Replacements in an antibody Fv against a TonB C-terminal domain protein

The target is a TonB C-terminal domain-containing protein from Flavobacterium.

Target sequence: MQNFLFLAIALFAFQMVSAQESTNVQDETIYYTADLEVRPEFYGGMAIFIKFIGTNYQVPDVKNLNGKVLVTFVVEKDGSLTNFKVRKDLGYGTGDEAIRVLKLSPKWKPGVLNGKNVRCAYSLPINVMGKL

Starting Fv, numbered sequentially along each chain: VH: QVQLQQSDAELVKPGASVKISCKASGYSFTEYFAHWAKQKPEQGLEWIGYIFRNSGKFKYNEKFKGKATLTADKSSSTAYMQLNSLTSEDSAVYFCKRIQPDHWGQGTTLTVSS VL: DIQMTQSPASLSVSVGETVTITCRASENIGDDLAWYQQKQGKSPQLLVYAAEVLFDGVPSRFSGSGSGTQYSLKINSLQSEDFGSYYCQHKVFGLNTFGGGTRLEIK

In silico complex, binder last:
């Protein structure tokens, strides 16, 4: 048991050196879409993303509901979506529903700056209209 | 703890050139854009251009082509802006900024006195 | 080139009042709009990005709104520390245009 721990420590030390040489300084910077050379995008384009939202978003049965739900999230370097925040909500669970639907999303094309995939803060307005 | 430290205020004669520096410190990163902006006392902000420190990629606002020259030194983490053929219209505070985080230098006051 | 027309140029108001500053773009700019606050002798500070998203740490009495060509910054229940200048910016990679600014002065 001690011999395996010693070997793991030695391998860890070697991996630490290699990781530092092969990886950038850990960059947790989150860029804004407006500052990117290439903006993050749903695969197939944003028109397909709008259909994805429309197919999955369950509008509450509330008369005269009409407005904007605003959600922000991070598009990660691998295209996964994280760090969801409801910025504007209409009540009735409309903000939470937006997050639920976004969690169903496949990975996006990540944003690009200087030829590298970067983390990006994305702002998504969703127009919600209930029964009139 | 990122800081953008700009060079000191300059008082220069018309027709001269000046070179303003913007040194990044307190944050280790290999690549960033240095953006530059001009602000005259009673006027708003004007974007001048950017330079990408590592590659030297750049873009200028058309108004400043021929007036401003942007350069960068990768080894010192410093961006530079040279202003040529100075006139009183170039008297302003000049800012550098980076896009991540949205952070601005303290500004460099340029006074061109006839 | 996109032009950003900001109004009013200056405004004299009292603490506790509500203020609205507007910014008009010469063409549709989508959500590519930021708002900045600048205290005298200081650098600009980001208040709002993507037209409506409040930057972290900015008091909730600030709000951004608008779309297309018409945008607003609203300050509810003005505080003494809110006096200074305000700028909108069309913010796109490789092209940046500021509004002319609004000086907010204490009455």
């Amino acid at each position: 048991m001690q011999n395996f721990l010693f070997l793991a420590i030695a391998l860890f030390a070697f991996q630490m050196v290699s990781a530092q040489e092969s990886t950038n300084v850990q960059d947790e910077t989150i860029y804004y879409t407006a500052d990117l050379e290439v903006r993050p995008e749903f695969y197939g384009g944003m028109a397909i993303f709008i259909k994805f939202i429309g197919t999955n978003y369950q509008v509450p049965d509330v008369k005269n509901l009409n407005g904007k739900v605003l959600v922000t999230f991070v598009v990660e370097k691998d295209g996964s979506l994280t760090n969801f925040k409801v910025r504007k909500d209409l009540g009735y669970g409309t903000g939470d529903e937006a997050i639920r639907v976004l969690k169903l999303s496949p990975k996006w094309k990540p944003g690009v700056l200087n030829g590298k995939n970067v983390r990006c803060a994305y702002s998504l307005p969703i127009n919600v209209m209930g029964k009139l | 703890q990122v800081q953008l430290q700009q060079s000191d205020a300059e008082l220069v004669k018309p027709g001269a050139s000046v070179k303003i520096s913007c040194k990044a410190s307190g944050y280790s990163f290999t690549e960033y854009f240095a953006h530059w902006a001009k602000q005259k006392p009673e006027q708003g902000l004007e974007w001048i251009g950017y330079i990408f420190r590592n590659s030297g990629k750049f873009k200028y606002n058309e108004k400043f082509k021929g007036k401003a020259t942007l350069t960068a030194d990768k080894s010192s983490s410093t961006a530079y802006m040279q202003l040529n053929s100075l006139t009183s219209e170039d008297s302003a505070v000049y800012f550098c900024k980076r896009i991540q985080p949205d952070h601005w230098g303290q500004g460099t006051t340029l006074t061109v006195s006839s | 080139d996109i032009q950003m027309t900001q109004s009013p140029a200056s405004l004299s108001v009292s603490v506790g009042e509500t203020v609205t500053i507007t910014c008009r773009a010469s063409e549709n700019i989508g959500d590519d709009l930021a708002w900045y606050q600048q205290k005298q002798g200081k650098s600009p500070q980001l208040l709002v990005y993507a037209a409506e998203v409040l930057f972290d740490g900015v008091p909730s009495r600030f709000s951004g709104s608008g779309s297309g060509t018409q945008y607003s910054l609203k300050i509810n229940s003005l505080q003494s520390e809110d006096f200074g200048s305000y700028y909108c910016q069309h913010k796109v990679f490789g092209l940046n245009t500021f509004g002319g600014g609004t000086r907010l002065e204490i009455k």

All structures and binding changes here come from a computational model that predicts and judges interfaces, and none is measured.

1. What happens when VL p.Asp56Ser removes a negative charge from CDR-L2? Prediction: The variant is expected to be a far weaker binder, so the starting Fv remains the template, the design on which the next round builds. VL Asp56 only grazes target Lys85 and Arg87, yet with serine the complex cannot be modelled reliably. Attraction to these basic residues may matter more than such light contact suggests.

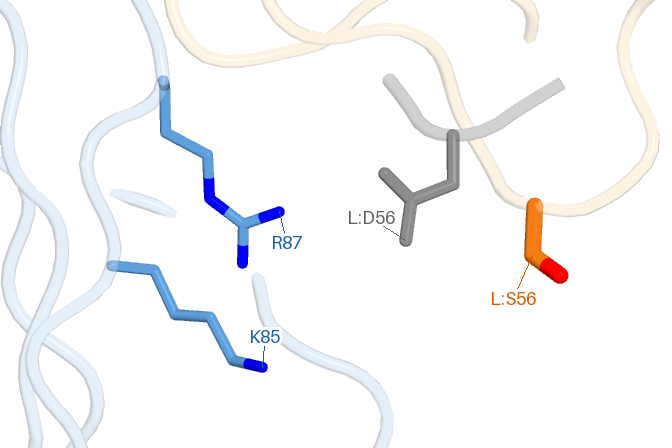
VL p.Asp56Ser beside target Lys85 and Arg87, with the old side chain gray, the new one orange and target residues blue. Dashes in these pictures mark polar contacts in a single prediction; the text goes by what most predictions agree on, which may be fewer bonds.

2. How does VH p.Ser28Pro/VL p.Tyr49Phe/VL p.Phe93Tyr fare? Prediction: It scores far below the template. In the template, VH Ser28 brushes target Val25, and the framework residue VL Tyr49 rests on target Tyr32. VL Phe93, in CDR-L3, lies against target Asp35, Leu36 and Glu37 and shares a backbone hydrogen bond with target Ala34. The variant has no dependable placement, and no single replacement can be blamed.

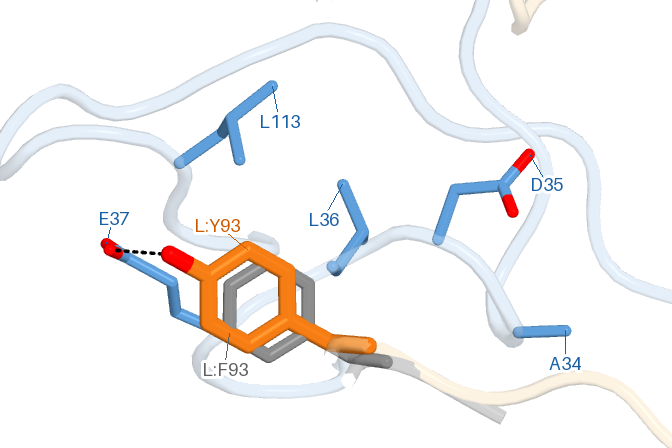
VL p.Phe93Tyr with target Ala34, Asp35, Leu36, Glu37 and Leu113.

3. What does a smaller, more polar ring do in VL p.Phe93His? Prediction: This Fv is predicted to bind worse. Histidine keeps none of phenylalanine's steady contacts with target Ala34 through Glu37. The Fv shifts, pairing VL Asp31 with target Arg39 and setting VL Asp32 against target Ala34, but these gains apparently cannot make up for the nonpolar ring.

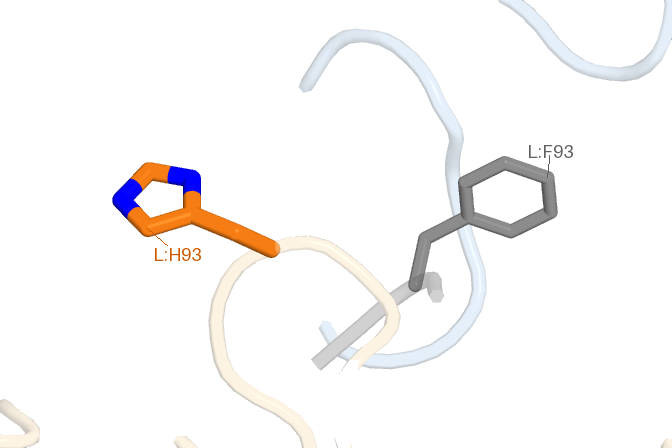
VL p.Phe93His, with the earlier binder overlaid on the new pose.

4. Suppose VL p.Glu52Asp keeps the charge but shortens the side chain: what follows? Prediction: The replacement is predicted to be strongly deleterious. VL Glu52, in CDR-L2, forms a salt bridge with target Lys68, whereas the aspartate variant finds no convincing fit. The acid probably needs its full length to reach the lysine.

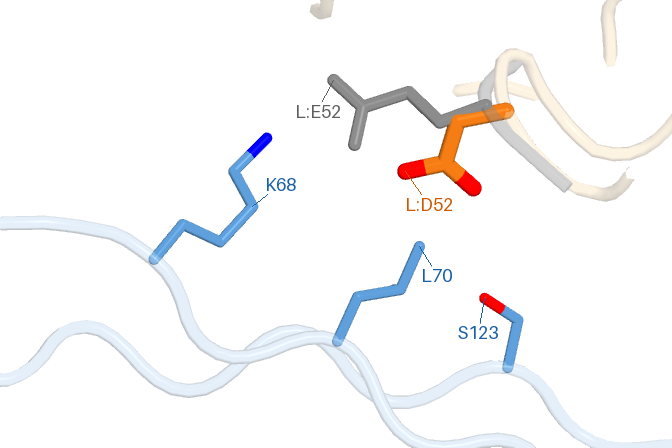
VL p.Glu52Asp overlaid on the earlier pose, with target Lys68, Leu70 and Ser123.

5. What comes of trading a ring for an amide with VL p.Phe55Gln? Prediction: The variant is predicted to bind more tightly, and it becomes the template. Phenylalanine at this CDR-L2 position leans on target Tyr32, while glutamine hydrogen-bonds to it. Tyrosine offers polar groups as well as a ring, and from this position a polar partner seems to suit it better.

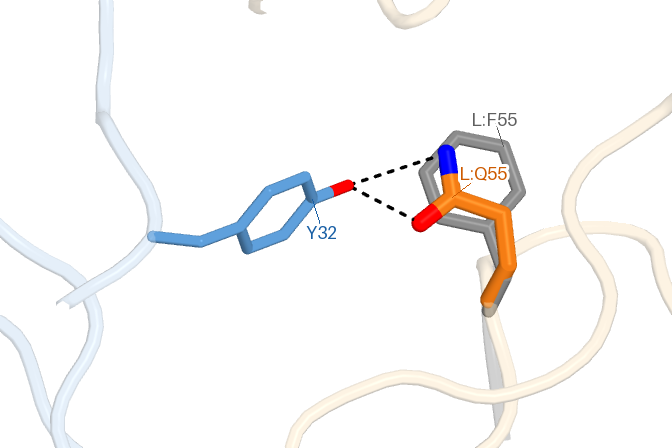
VL p.Phe55Gln beside target Tyr32.

6. Where does VH p.Tyr32Ala/VL p.Tyr49Phe/VL p.Phe93Arg land? Prediction: It scores far below the new template. VH Tyr32 has no lasting target contact to lose, but VL Tyr49 meets target Tyr32, and VL Phe93 now reaches target Leu113 as well as Ala34 through Glu37. No reliable complex emerges. As in round 2, both VL positions change together, so their effects cannot be separated.

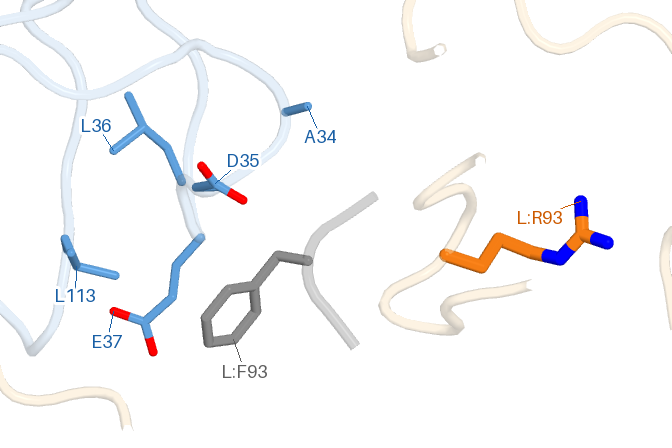
VL p.Phe93Arg overlaid on the earlier pose, with target Ala34 through Glu37 and Leu113.

7. What if CDR-H2 and CDR-H3 change together, in VH p.Ser55Asn/p.Ile99Ala/p.Gln100Asp? Prediction: A much weaker binder is expected. Beforehand, VH Ser55 skims target Asn114, VH Ile99 sits against target Tyr31 and Asp35, and VH Gln100 runs along target Thr29 through Tyr32, hydrogen-bonding to the Ile30 backbone. The variant's placement is uncertain. Lost bulk at VH 99 or a new acid near target Asp35 could be responsible, but neither is isolated.

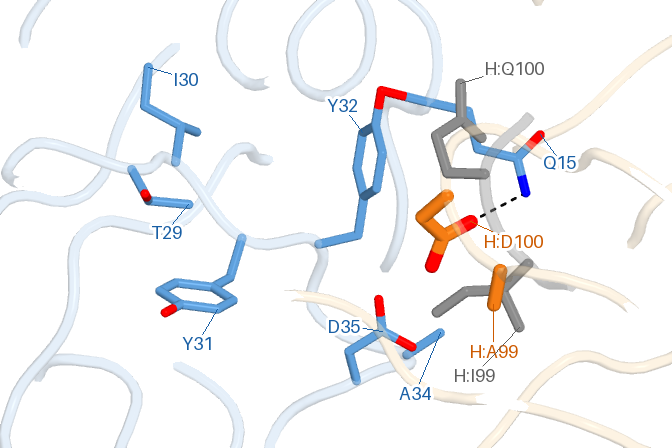
VH p.Ile99Ala/p.Gln100Asp with target residues including Thr29 through Tyr32 and Asp35.

8. How does a longer nonpolar side chain, VL p.Val53Met, affect CDR-L2? Prediction: The Fv is predicted to bind far more weakly. Valine nestles against target Thr72 and Arg87, and with methionine no trustworthy arrangement is found. The spot may have room only for a compact side chain.

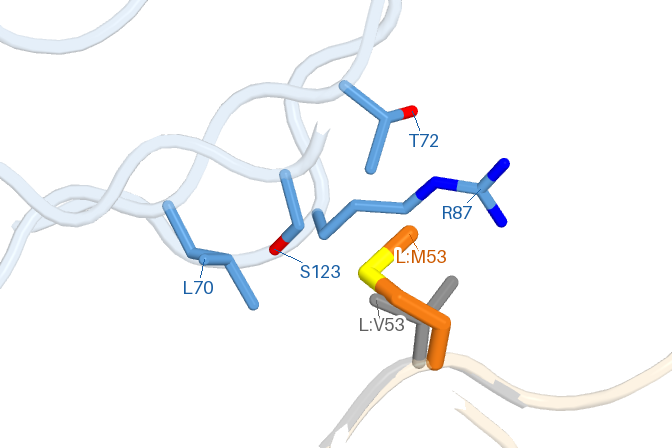
VL p.Val53Met overlaid on the earlier pose, with target Leu70, Thr72, Arg87 and Ser123.

9. What is the effect of VH p.Phe52Ser in CDR-H2? Prediction: It is predicted to be highly deleterious. The phenylalanine ring covers target Asn114, while the serine variant cannot be placed with confidence. A small hydroxyl side chain presumably offers too little surface for that packing.

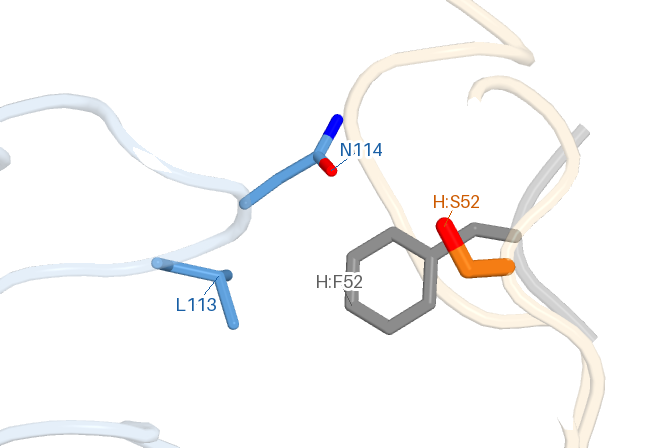
VH p.Phe52Ser overlaid on the earlier pose, with target Leu113 and Asn114.

10. And what of a lone framework replacement, VL p.Tyr49Leu? Prediction: This variant is expected to bind much worse. VL Tyr49 presses against target Tyr32, and leucine yields no credible complex. The flat ring, its hydroxyl or both may be needed, even though the residue lies outside the CDRs.

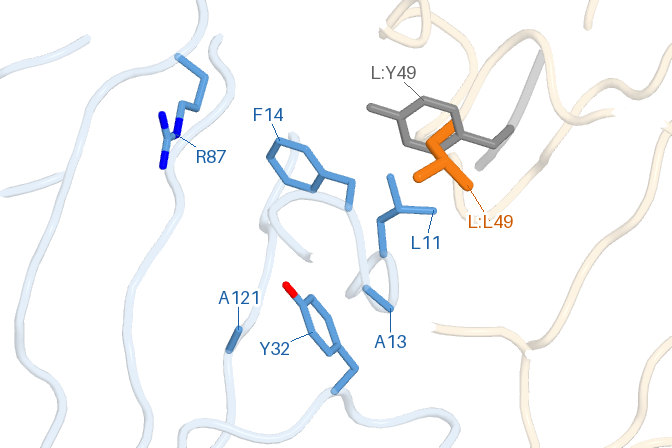
VL p.Tyr49Leu with target residues including Tyr32 and Arg87.

11. How does VH p.Tyr32Phe/p.Ser55Asn/p.Gln100Ser compare? Prediction: It is expected to be a stronger binder, and all three replacements enter the template. VH 32 still makes no steady target contact. VH Asn55 turns a glancing touch on target Asn114 into a hydrogen bond. VH Ser100 gives up glutamine's contacts with target Thr29 and Ile30, stays against target Tyr31 and Tyr32, and hydrogen-bonds to the target's Tyr32 backbone and Asp35. Meanwhile VH Ile99 loses its packing with target Tyr31. The new hydrogen bonds plausibly outweigh the losses, though the credit belongs to the set.

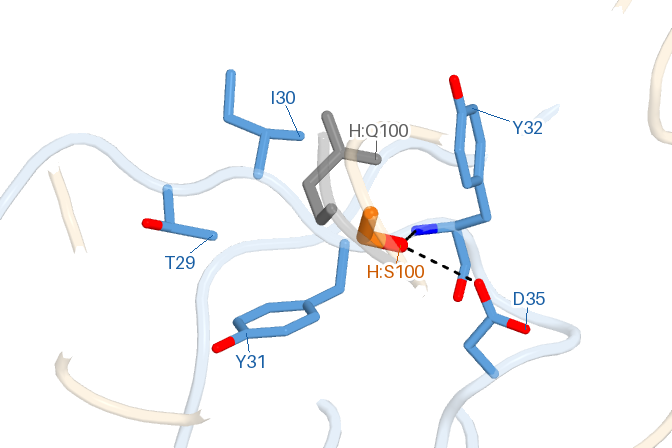
VH p.Gln100Ser with target Thr29 through Tyr32 and Asp35.

12. What happens when VL p.Asp56Asn keeps the shape and drops the charge? Prediction: The variant scores far below the template. By now VL Asp56 forms a salt bridge with target Arg87, and asparagine leaves the binding geometry unresolved. Together with serine in round 1, this suggests that the charge itself matters.

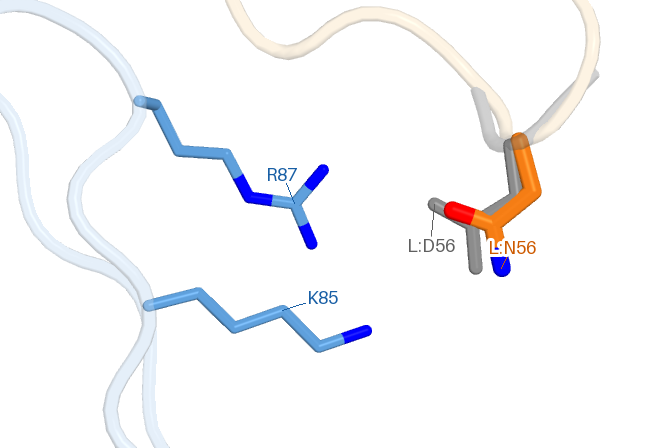
VL p.Asp56Asn overlaid on the earlier pose, with target Lys85 and Arg87.

13. What does the same exchange do in CDR-L1, as VL p.Asp31Asn? Prediction: It is predicted to be beneficial and joins the template. Aspartate has no stable target partner here, while asparagine lightly touches target Ser123, and VL Lys91 gains packing against target Ala34. These small changes do not fully explain the gain.

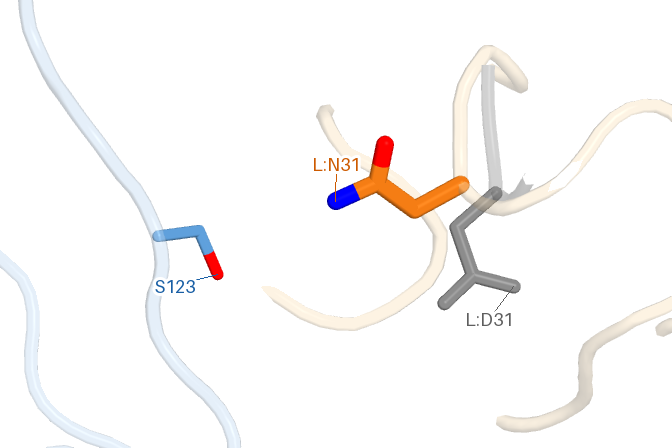
VL p.Asp31Asn beside target Ser123.

14. How does a positive charge fare in CDR-L3, with VL p.Phe93Lys? Prediction: The Fv is predicted to bind more weakly. Lysine keeps the backbone hydrogen bond to target Ala34 but loses the ring's packing against target Asp35, Leu36, Glu37 and Leu113. VL Lys91 also comes away from target Ala34. Despite its acids, this patch seems to prefer a broad nonpolar face to an opposite charge.

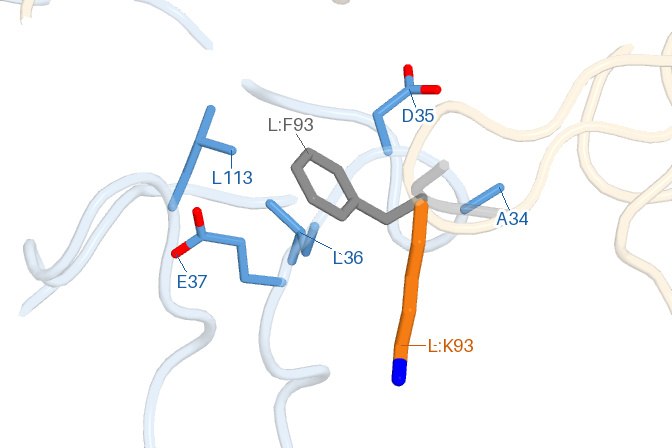
VL p.Phe93Lys with target Ala34 through Glu37 and Leu113.

15. What about removing a charge from that loop with VL p.Lys91Gln? Prediction: The replacement is predicted to be neutral, and the template keeps lysine. Glutamine still rests on target Ala34 but lacks the salt bridge to target Asp35. That bridge may add little, perhaps because pairing charges also costs them favorable contact with water.

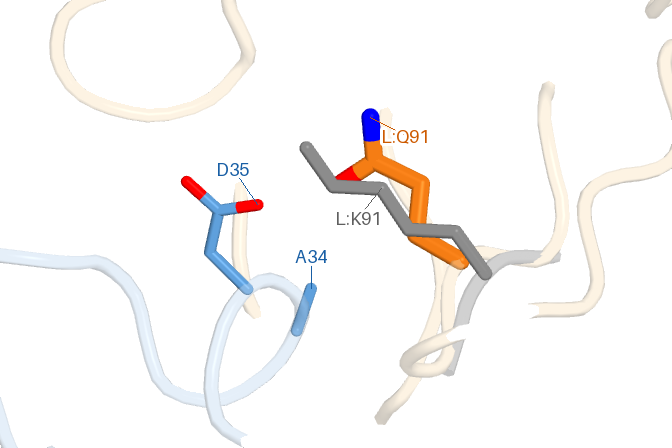
VL p.Lys91Gln with target Ala34 and Asp35.

16. What follows from VH p.Glu31Asn/p.Ile99Asp/p.Ser100Asp? Prediction: The variant is predicted to bind far worse. In CDR-H1, VH 31 exchanges a salt bridge with target Lys116 for a faint contact with target Tyr31. VH Asp99 and Asp100 retain their predecessors' packing, and the bond to the target Tyr32 backbone survives. However, the hydrogen bond to target Asp35 is gone, and both new acids sit near its negative charge. Repulsion and the lost bridge are likely causes, in unknown shares, and new packing of VL Glu52 against target Leu70 does not offset them.

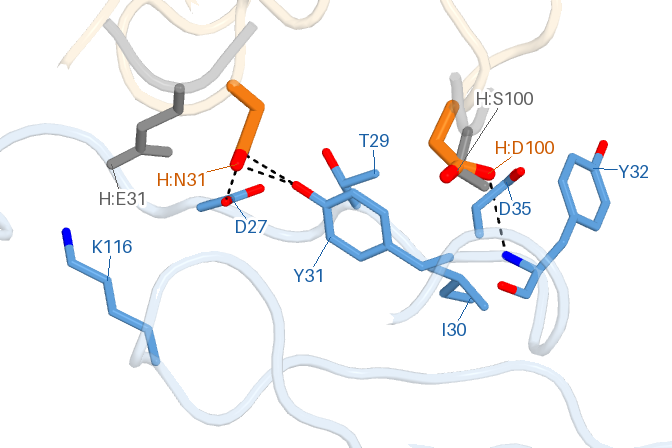
VH p.Glu31Asn/p.Ser100Asp with target residues including Tyr31, Tyr32, Asp35 and Lys116.

17. What does an added methyl group do in VH p.Ser28Thr? Prediction: The variant scores about level with the template, which stays unchanged. Serine here just reaches target Gln26, whereas threonine settles against target Val25. This CDR-H1 contact appears to contribute little.

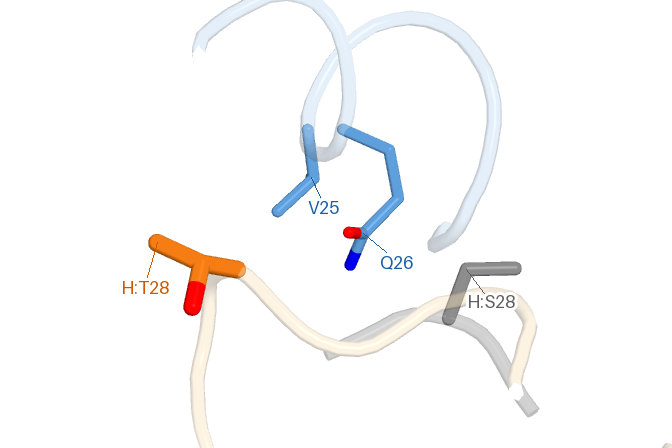
VH p.Ser28Thr with target Val25 and Gln26, the earlier binder overlaid on the new pose.

The best design overall is the template from round 13, which is predicted to bind far better than the starting Fv and has a confidently modelled interface. It carries VH p.Tyr32Phe/p.Ser55Asn/p.Gln100Ser and VL p.Asp31Asn/p.Phe55Gln.

Final Fv: VH: QVQLQQSDAELVKPGASVKISCKASGYSFTEFFAHWAKQKPEQGLEWIGYIFRNNGKFKYNEKFKGKATLTADKSSSTAYMQLNSLTSEDSAVYFCKRISPDHWGQGTTLTVSS VL: DIQMTQSPASLSVSVGETVTITCRASENIGNDLAWYQQKQGKSPQLLVYAAEVLQDGVPSRFSGSGSGTQYSLKINSLQSEDFGSYYCQHKVFGLNTFGGGTRLEIK

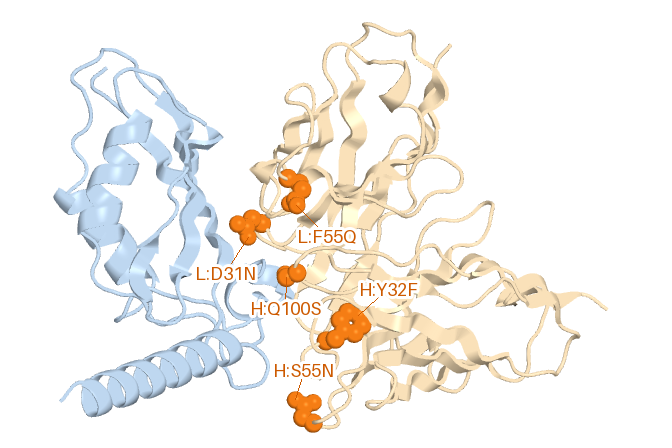
The whole final complex, with the target pale blue, the binder pale orange and side chains that differ from the start as orange spheres.

What, then, does this target want from a binder? Along the target stretch from Tyr31 to Glu37, the predictions favor aromatic packing from VL Phe93 and VL Tyr49, with uncharged hydrogen bonding from VL Gln55. They also favor VH Ser100 there and VH Asn55 at target Asn114, although those are supported only as a set with VH Phe32. Target Asn114 also appears to need the ring of VH Phe52.

On the target's basic strands, the predictions favor acids: a full-length glutamate at VL 52 for target Lys68, and aspartate at VL 56 for target Lys85 and Arg87, with compact VL Val53 between them. Asparagine is preferred to aspartate at VL 31, while VL 91 tolerates glutamine and VH 28 threonine.

The predictions argue against histidine or lysine at VL 93, removing the rings at VH 52 or VL 49, shortening VL 52, lengthening VL 53 and neutralizing VL 56. On the evidence of combined replacements, they also disfavor acids at VH 99 and VH 100, beside target Asp35.